Refining an antibody Fv against a Chthonomonas tetratricopeptide repeat

The starting design is an antibody Fv that sits against the helices of a tetratricopeptide repeat protein from Chthonomonas, near the C-terminal end of the sequence shown, which may be just one domain of it. Every structure here is computed, and every effect on binding is a prediction rather than a measurement.

Target: MDDPSLKPLAQKYAQAEAALKAHPNDANAKKAYVNAAYNYAHTIEYVSDKLEPVIKYRAALLLYRKALAVDPNNAPCEREKDQIEAIYRTMPGGVPQE

Starting design: VH: QVQLQQSGAELMKPGASVKISCKATGYSLTDYATEWVKQRPGHGLEWIGEISPKFRFINYNEKFKGKATFTADTSSNTAYMQLSSLTSEDSAVYYCARLALTKESYIDYWGQGTSVTVSS VL: DIKMTQSPSSMYASLGERVTITCKASQDIDDWLSWFQQKPGKSPKTLIYRTSNLMDGVPSRFSGSGSGQDYSLTISSLEYEDMGIYYCLQDEIGPRTFGSGTKLEIK

Computed backbone of the complex, before any changes:
């Protein structure tokens, strides 16, 4: 991502990811990871229109999916994932698999 | 209480342009996609395309590229479709409809329709 | 574009009769099929989405079924208020495409 406003979110996400890898069963590490992934994905979605739509929605979708792999009952992530997938379904190429 | 209220009937000359409005009430236009559909008398339904203001996404049926242009005004919660270079083939009833952006996404509410008649 | 072949184009049926309307897609649409009813002088109304999910407020005599390329709408016991034109719509692959419609008349 080449939007400077995303750097703090990307750093916080990377820190939370590393902490979760080090302590995969820690409830606080899981919660921090899910929150960091959501905030990063959500900011990618609402960042200025300088970013190409296919790049930003694919990136956001992947982050929401990663958060849901850790917390499958996270309603905000699920809602955002479902919205992005609904938009992609009828586009050329369909829903991104990864 | 969800409602899509469309602008009134239009009688147009060939070559002109017309802009149809679709005002959403009971929900925010930005949370859904808005579909546009054409129905000619005695014909079926044709999908023109859709707009999602949140995602800055517009998807036109290739058949209608250059004919239809979608816009949305989030401050008035109103979607618009402009039809350009009108011909008799454009005489139809035009609907807006709401698409739920959910896992099982589907059209759930329809506007009342706007009749466009292009005279000779 | 996905062609939706809807049949019959029109039919007459009696009150209380079981009615079946079919749509065949030109390729697999993975159950992404909706059914709409349009009564005379009115806008379409969604009856069923994703093949078999009944919209809230739609009578339980309506049901949908199918998979792959072949889909059906069934009215278990026809009522007078069911007269109108029925359309299917596929939304698996853009552009979204409708069937040509089935006009259902009583008697």
């Amino acid at each position: 991502m080449d939007d400077p406003s995303l750097k703090p979110l990307a750093q916080k996400y990377a820190q939370a990811e590393a902490a979760l890898k080090a302590h995969p069963n820690d409830a606080n590490a899981k919660k921090a990871y899910v929150n960091a992934a959501y905030n990063y994905a959500h900011t990618i979605e609402y960042v200025s229109d300088k970013l190409e739509p296919v790049i930003k929605y694919r990136a956001a979708l992947l982050l929401y999916r990663k958060a849901l792999a850790v917390d499958p009952n996270n309603a905000p992530c699920e809602r955002e994932k479902d919205q992005i997938e609904a938009i992609y379904r009828t586009m050329p190429g369909g829903v991104p698999q990864e | 209480q969800v409602q899509l209220q469309q602008s009134g009937a239009e009688l147009m000359k060939p070559g002109a342009s017309v802009k149809i409005s679709c005002k959403a009430t009971g929900y925010s236009l930005t949370d859904y996609a808005t579909e546009w559909v054409k129905q000619r008398p005695g014909h079926g339904l044709e999908w023109i395309g859709e707009i999602s203001p949140k995602f800055r996404f517009i998807n036109y049926n290739e058949k209608f590229k250059g004919k239809a242009t979608f816009t949305a005004d989030t401050s008035s919660n109103t979607a618009y479709m402009q039809l350009s270079s009108l011909t008799s083939e454009d005489s139809a009833v035009y609907y807006c409809a709401r698409l739920a952006l959910t896992k099982e996404s589907y059209i759930d509410y329809w506007g009342q329709g706007t009749s466009v008649t292009v005279s000779s | 574009d996905i062609k939706m072949t809807q049949s019959p184009s029109s039919m007459y049926a009696s009150l209380g009769e079981r009615v079946t309307i079919t749509c065949k897609a030109s390729q697999d649409i993975d159950d992404w099929l909706s059914w709409f009813q349009q009564k005379p002088g009115k806008s379409p109304k969604t009856l069923i989405y994703r093949t078999s999910n009944l919209m809230d407020g739609v009578p339980s005599r309506f049901s949908g079924s199918g998979s792959g390329q072949d889909y059906s709408l069934t009215i278990s016991s026809l009522e007078y208020e069911d007269m109108g034109i029925y359309y299917c719509l596929q939304d698996e692959i853009g552009p979204r495409t409708f069937g040509s419609g089935t006009k259902l008349e009583i008697k």

Binder residues are marked HC for the heavy chain and LC for the light chain, and numbering runs sequentially along each chain rather than following an antibody scheme. In CDR-H2, HC Phe55 and HC Phe57 cover a largely hydrophobic patch of target Tyr57, Ile84, Ile87 and Met91, while HC Lys54 reaches target Tyr46, Glu80 and Gln83. From CDR-H3, HC Leu101 lies on target Gln83, Ala86 and Ile87. Target Arg89 is surrounded by HC Ser105, LC Trp32, LC Asp91 and LC Arg96, and the backbone of LC Gly94 hydrogen-bonds to that of target Thr90. Each round is compared with the baseline, the best design up to that point.

Round 1 makes LC I93P and LC R96L, and predicted binding is sharply reduced. LC Ile93 has no stable contact to lose, and LC Arg96 sits near the like charge of target Arg89, but the variant cannot be placed reliably. Proline may distort CDR-L3 beside the LC Gly94 hydrogen bond, though the two mutations cannot be separated.

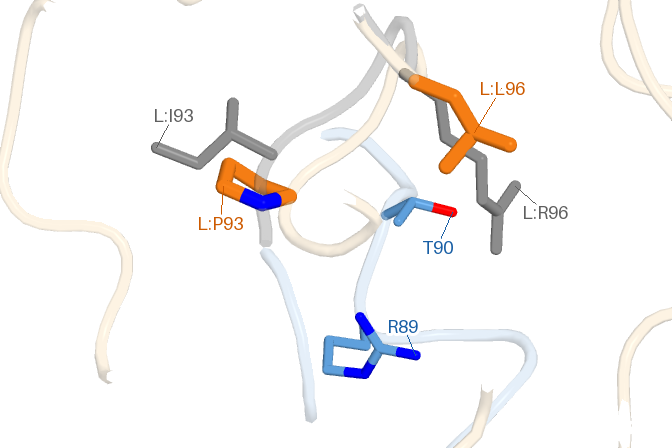
LC R96L and LC I93P, laid onto the earlier pose near target Arg89 and Thr90, with old side chains gray, new ones orange and target residues blue. In every panel, a dashed line is a polar contact in that particular model; the text counts only contacts that most of the models share.

In round 2, HC F57D with LC E92Y is predicted to weaken binding severely, leaving no trustworthy pose. LC Glu92 only grazes the target, whereas HC Phe57 rests on target Ile87 and Met91. A carboxylate against those nonpolar side chains is the likelier culprit.

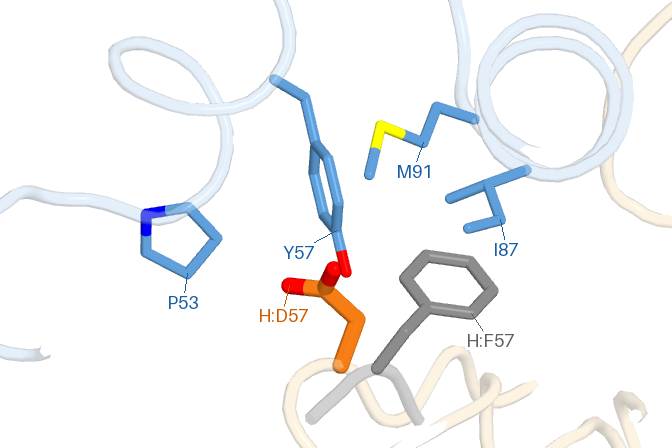
HC F57D beside target Tyr57, Ile87 and Met91.

Round 3 tries LC R96W alone, and predicted binding is improved. The positive charge next to target Arg89 gives way to an indole that lies against Arg89 and Thr90 and hydrogen-bonds to the Arg89 backbone. HC Trp47 and HC Glu50 also close on target Thr90, although HC Lys54 loses its salt bridge to target Glu80. Trading repulsion for a fitted ring probably explains the gain, and this design becomes the baseline.

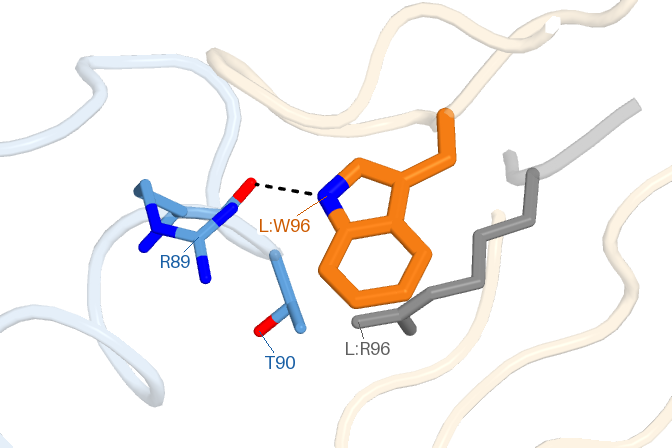
LC R96W with target Arg89 and Thr90.

Round 4 combines HC R56Y, HC F57L and LC W32Q, and predicted binding is greatly reduced. HC Arg56 hardly meets target Asp49, but the other two mutations remove aromatic rings from target Ile87 and Met91 and from target Arg89. With no dependable model of the variant, the loss cannot be assigned.

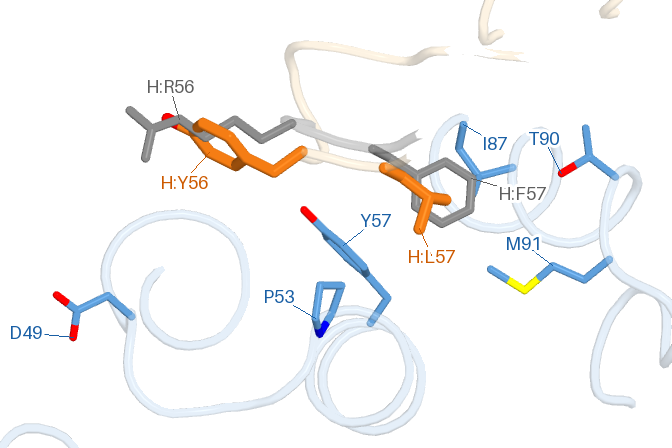
HC F57L and HC R56Y near target Asp49, Tyr57, Ile87 and Met91.

HC F55G, HC L101Y and LC G94A, in round 5, are predicted to weaken binding drastically. In the baseline, HC Phe55 spans target Glu45, Tyr57, Gln83 and Ile87, HC Leu101 touches Gln83, and LC Gly94 pairs with the backbone of target Arg89 and Met91. No convincing pose remains. Deleting the ring or crowding the glycine could each be enough.

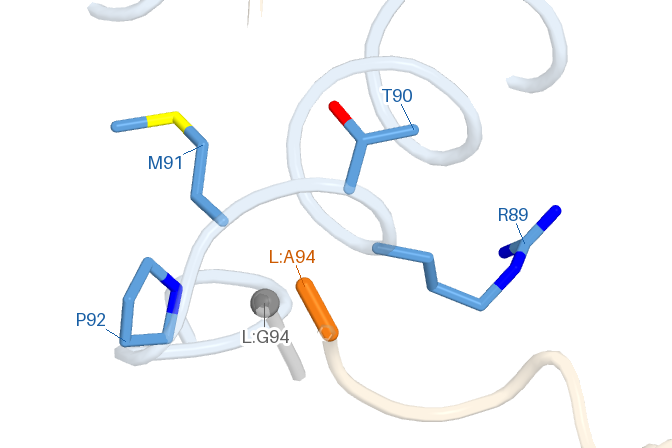
LC G94A beside target Arg89, Thr90, Met91 and Pro92.

With HC E104S, LC I93P and LC W96L in round 6, predicted binding is heavily reduced and the placement is uncertain. HC Glu104 has no lasting contact, but LC Ile93 now leans on target Pro92, and leucine cannot supply the hydrogen bond of LC Trp96. The light-chain pair is the same as in round 1, which casts suspicion on it without singling out either member.

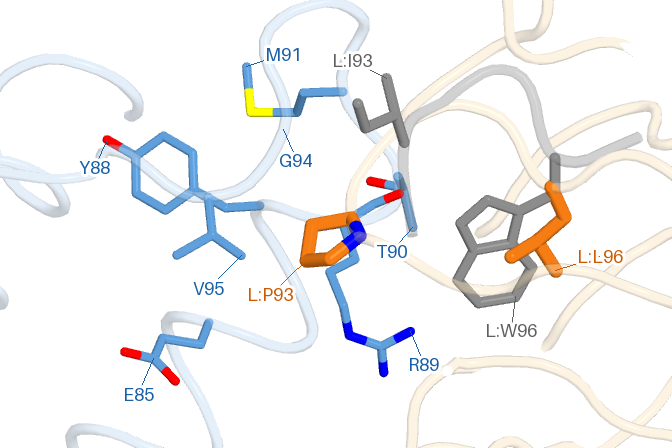
LC I93P and LC W96L, laid onto the earlier pose near target Tyr88, Arg89, Thr90 and Met91.

Round 7 makes LC W32Y, which is predicted to weaken binding. Both rings lie against target Arg89, so the contacts do not explain the difference. The broader indole may simply cover the arginine better in this setting.

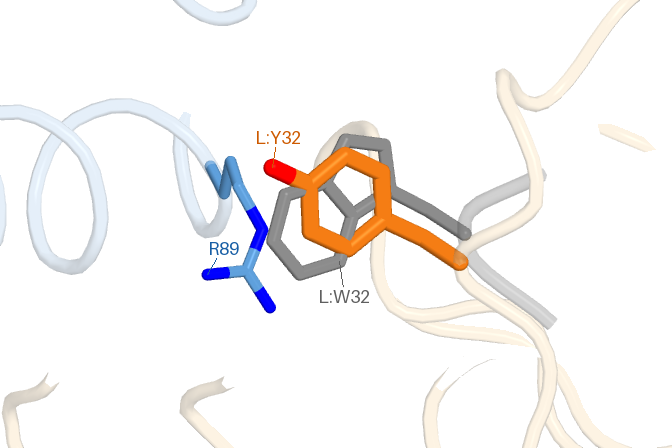
LC W32Y against target Arg89.

Round 8 pairs HC F57Y with the reversion LC W96R, and predicted binding is reduced. HC Tyr57 keeps target Met91 but lets go of Ile87, and HC Phe55 loses its backbone hydrogen bond to target Tyr57. LC Arg96 brings back the like charge beside target Arg89 and gives up the indole's contacts. Given round 3, the reversion could account for the result by itself.

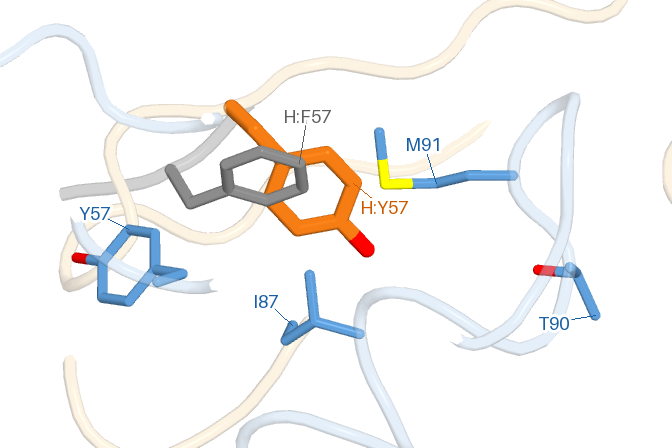
HC F57Y near target Tyr57, Ile87, Thr90 and Met91.

In round 9, LC D91N and LC I93Q together are predicted to strengthen binding. LC Asn91 only brushes target Arg89, surrendering the aspartate's salt bridge and backbone hydrogen bond, and LC Trp96 no longer packs against that arginine. LC Gln93, however, trades the isoleucine's contact with target Pro92 for packing and a hydrogen bond at the backbone of target Gly93. An amide suits such exposed loop backbone, but neither mutation is tested alone. Both enter the baseline.

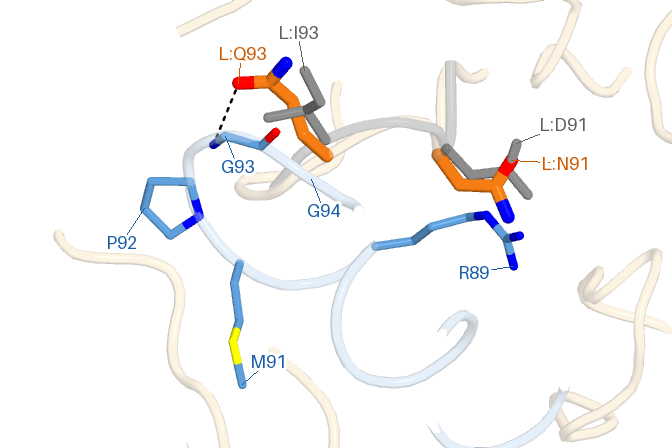
LC I93Q and LC D91N alongside target Arg89, Pro92 and Gly93.

Round 10 repeats LC W32Y on this baseline, and predicted binding is essentially unchanged. The tyrosine now hydrogen-bonds to target Arg89 as well as lying against it, while HC Ser105 loses its own bond to that residue, perhaps an even exchange. Set beside round 7, this suggests that the cost of the smaller ring depends on its neighbors. LC Trp32 stays.

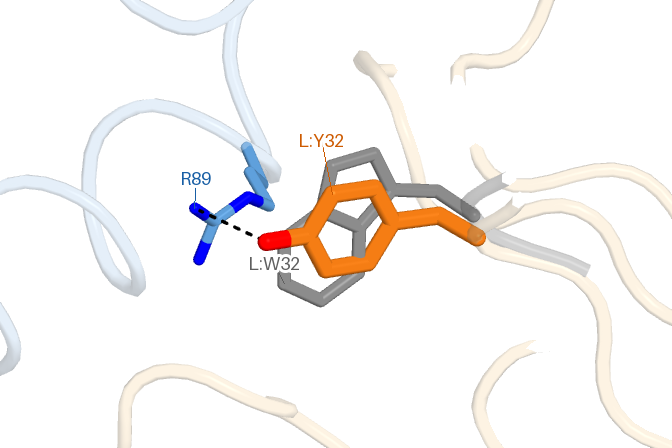
LC W32Y next to target Arg89.

Round 11 introduces HC S52K, HC F57I and HC L99Y, and predicted binding is improved. Neither HC Ser52 nor HC Leu99 holds a steady contact. In their place, HC Lys52 stretches across target Ile87 and Thr90 and hydrogen-bonds to Thr90, while HC Tyr99 packs against target Ala86 and Thr90 and bonds to the Ala86 backbone. HC Ile57 touches target Tyr57 instead of Ile87 and Met91.

Nearby, HC Glu50 gains a hydrogen bond to target Thr90 and HC Leu101 settles on target Ala86 and Ile87, although HC Trp47 and HC Phe55 give up some contact. Longer side chains with polar tips seem to fill unused space along the helix. The credit belongs to the set, and all three are carried forward.

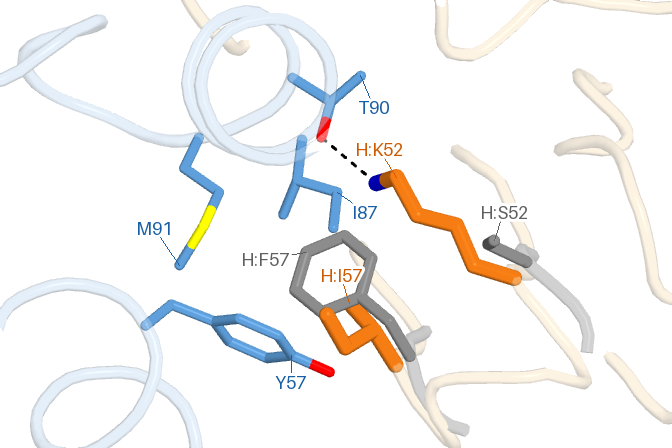
HC F57I and HC S52K with target Tyr57, Ile87, Thr90 and Met91.

Round 12 tests HC E50L, HC F55A and LC G94L, and predicted binding is steeply reduced, with no credible pose. The mutations remove the HC Glu50 hydrogen bond to target Thr90, strip the HC Phe55 ring from target Tyr57, Gln83 and Ile87, and add bulk where LC Gly94 meets the backbone of target Met91. Any of these might be responsible.

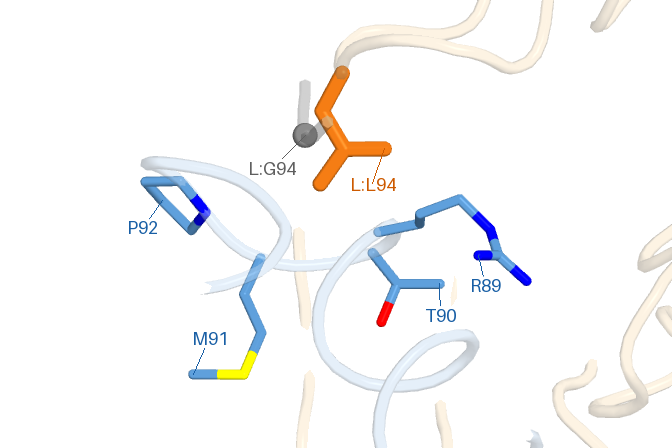
LC G94L near target Arg89, Thr90, Met91 and Pro92.

HC L101N, the mutation in round 13, is predicted to weaken binding. Leucine covers target Ala86 and Ile87, whereas asparagine reaches only Ala86. HC Lys52 and HC Ser105 also lose some packing, despite a new hydrogen bond from HC Lys54 to target Gln83. A polar amide is probably a poor match for this nonpolar stretch of helix.

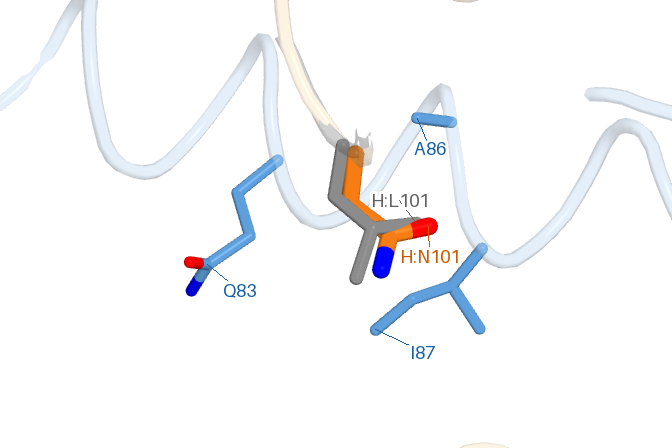
HC L101N beside target Gln83, Ala86 and Ile87.

For round 14, HC K52N joins HC S105G, and predicted binding is reduced. The short HC Asn52 scarcely reaches target Ile87 and loses Thr90 altogether. HC Gly105 has no side chain to rest on target Ala86 or hydrogen-bond to target Arg89, so both mutations may contribute.

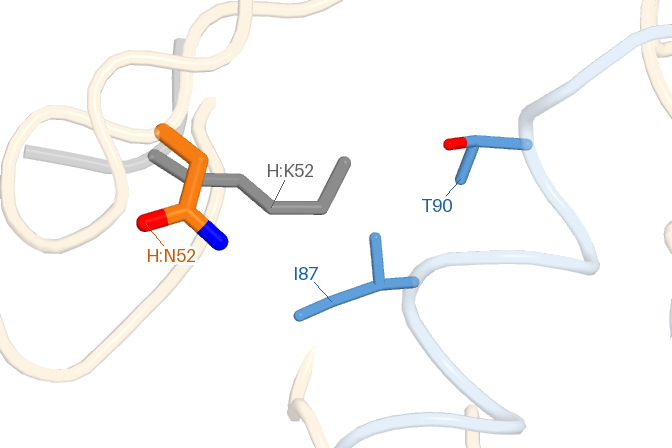
HC K52N near target Ile87 and Thr90.

Round 15 makes LC G94Q alone, and predicted binding is sharply reduced. The backbone hydrogen bond to target Met91 disappears, the glutamine finds no stable partner, and the pose shifts. HC Glu50 and HC Lys52 lose their bonds to target Thr90, while HC Lys54 picks up target Tyr46, Glu80 and Gln83. The close approach probably needs glycine's small size or backbone freedom, which would also fit the alanine and leucine variants in rounds 5 and 12.

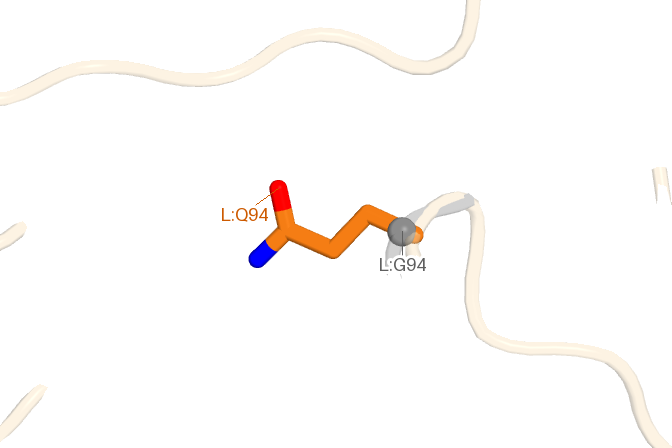
LC G94Q, with the old binder laid onto the new pose and no target residue close enough to be drawn.

In round 16, HC K52Q is predicted to weaken binding. Glutamine keeps the contact with target Ile87 but loses both the packing and the hydrogen bond at Thr90, and HC Leu101 slips off Ile87. As with asparagine, the side chain appears to lack the reach, or perhaps the charge, of lysine.

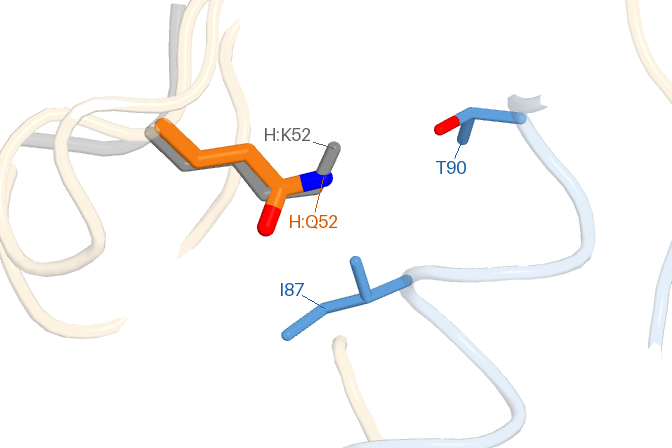
HC K52Q with target Ile87 and Thr90.

Round 17 combines HC L101Y and LC W32Q, and predicted binding is reduced. HC Tyr101 lies on target Gln83 and Ala86, leaving Ile87, and LC Gln32 still touches target Arg89 but without an aromatic face. A new salt bridge from LC Glu92 to Arg89 and added backbone bonds from LC Gln93 evidently do not compensate. Either mutation could carry the cost.

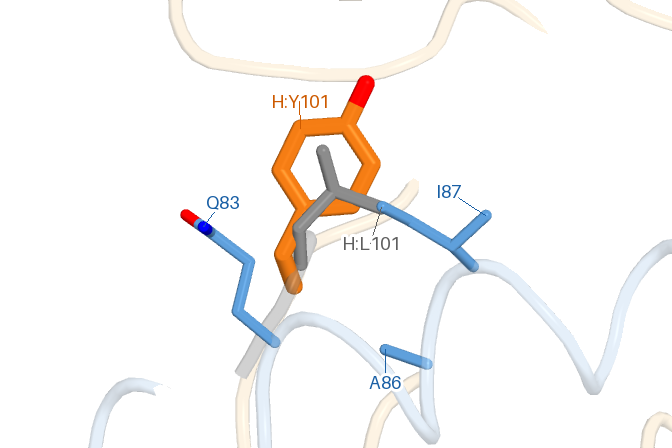
HC L101Y against target Gln83, Ala86 and Ile87.

The best design overall is the one from round 11, carrying HC S52K, F57I and L99Y with LC D91N, I93Q and R96W. Its predicted binding is greatly improved over the start, and its interface is modelled with confidence.

Final design: VH: QVQLQQSGAELMKPGASVKISCKATGYSLTDYATEWVKQRPGHGLEWIGEIKPKFRIINYNEKFKGKATFTADTSSNTAYMQLSSLTSEDSAVYYCARYALTKESYIDYWGQGTSVTVSS VL: DIKMTQSPSSMYASLGERVTITCKASQDIDDWLSWFQQKPGKSPKTLIYRTSNLMDGVPSRFSGSGSGQDYSLTISSLEYEDMGIYYCLQNEQGPWTFGSGTKLEIK

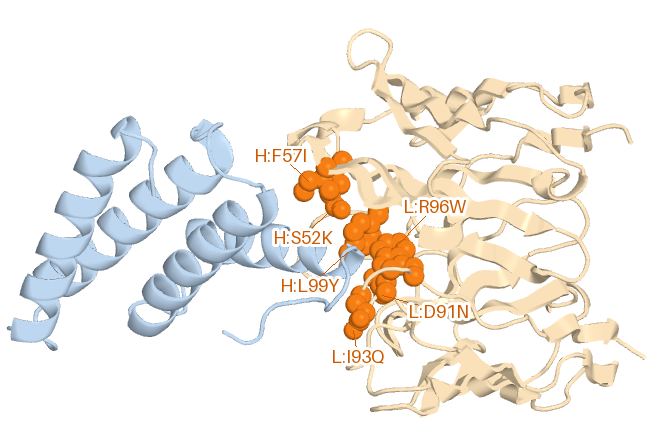
The whole final complex, with the target pale blue, the binder pale orange and side chains that differ from the start as orange spheres.

What this target wants, as far as the predictions go, is close coverage of its helix from Ala86 to Thr90 and backbone pairing with the loop that follows. Around target Thr90, they favor side chains that both pack and hydrogen-bond: lysine at HC 52, supported by glutamate at HC 50 and tyrosine at HC 99, though the latter two are never changed alone. Leucine at HC 101 suits target Ala86 and Ile87, and HC Phe55 and HC Ile57 cover the adjoining patch by target Tyr57, with their separate contributions untested. Around target Arg89, the predictions favor tryptophan at LC 96 and an aromatic ring at LC 32, while the salt bridge from LC 91 appears dispensable alongside glutamine at LC 93. The loop calls for glycine at LC 94.

The clearest things to avoid are a side chain at LC 94, a positive charge at LC 96, and shorter amides at HC 52 or asparagine at HC 101. Proline at LC 93, aspartate at HC 57 and loss of the ring at HC 55 are also suspect, although each is seen only in company with other mutations.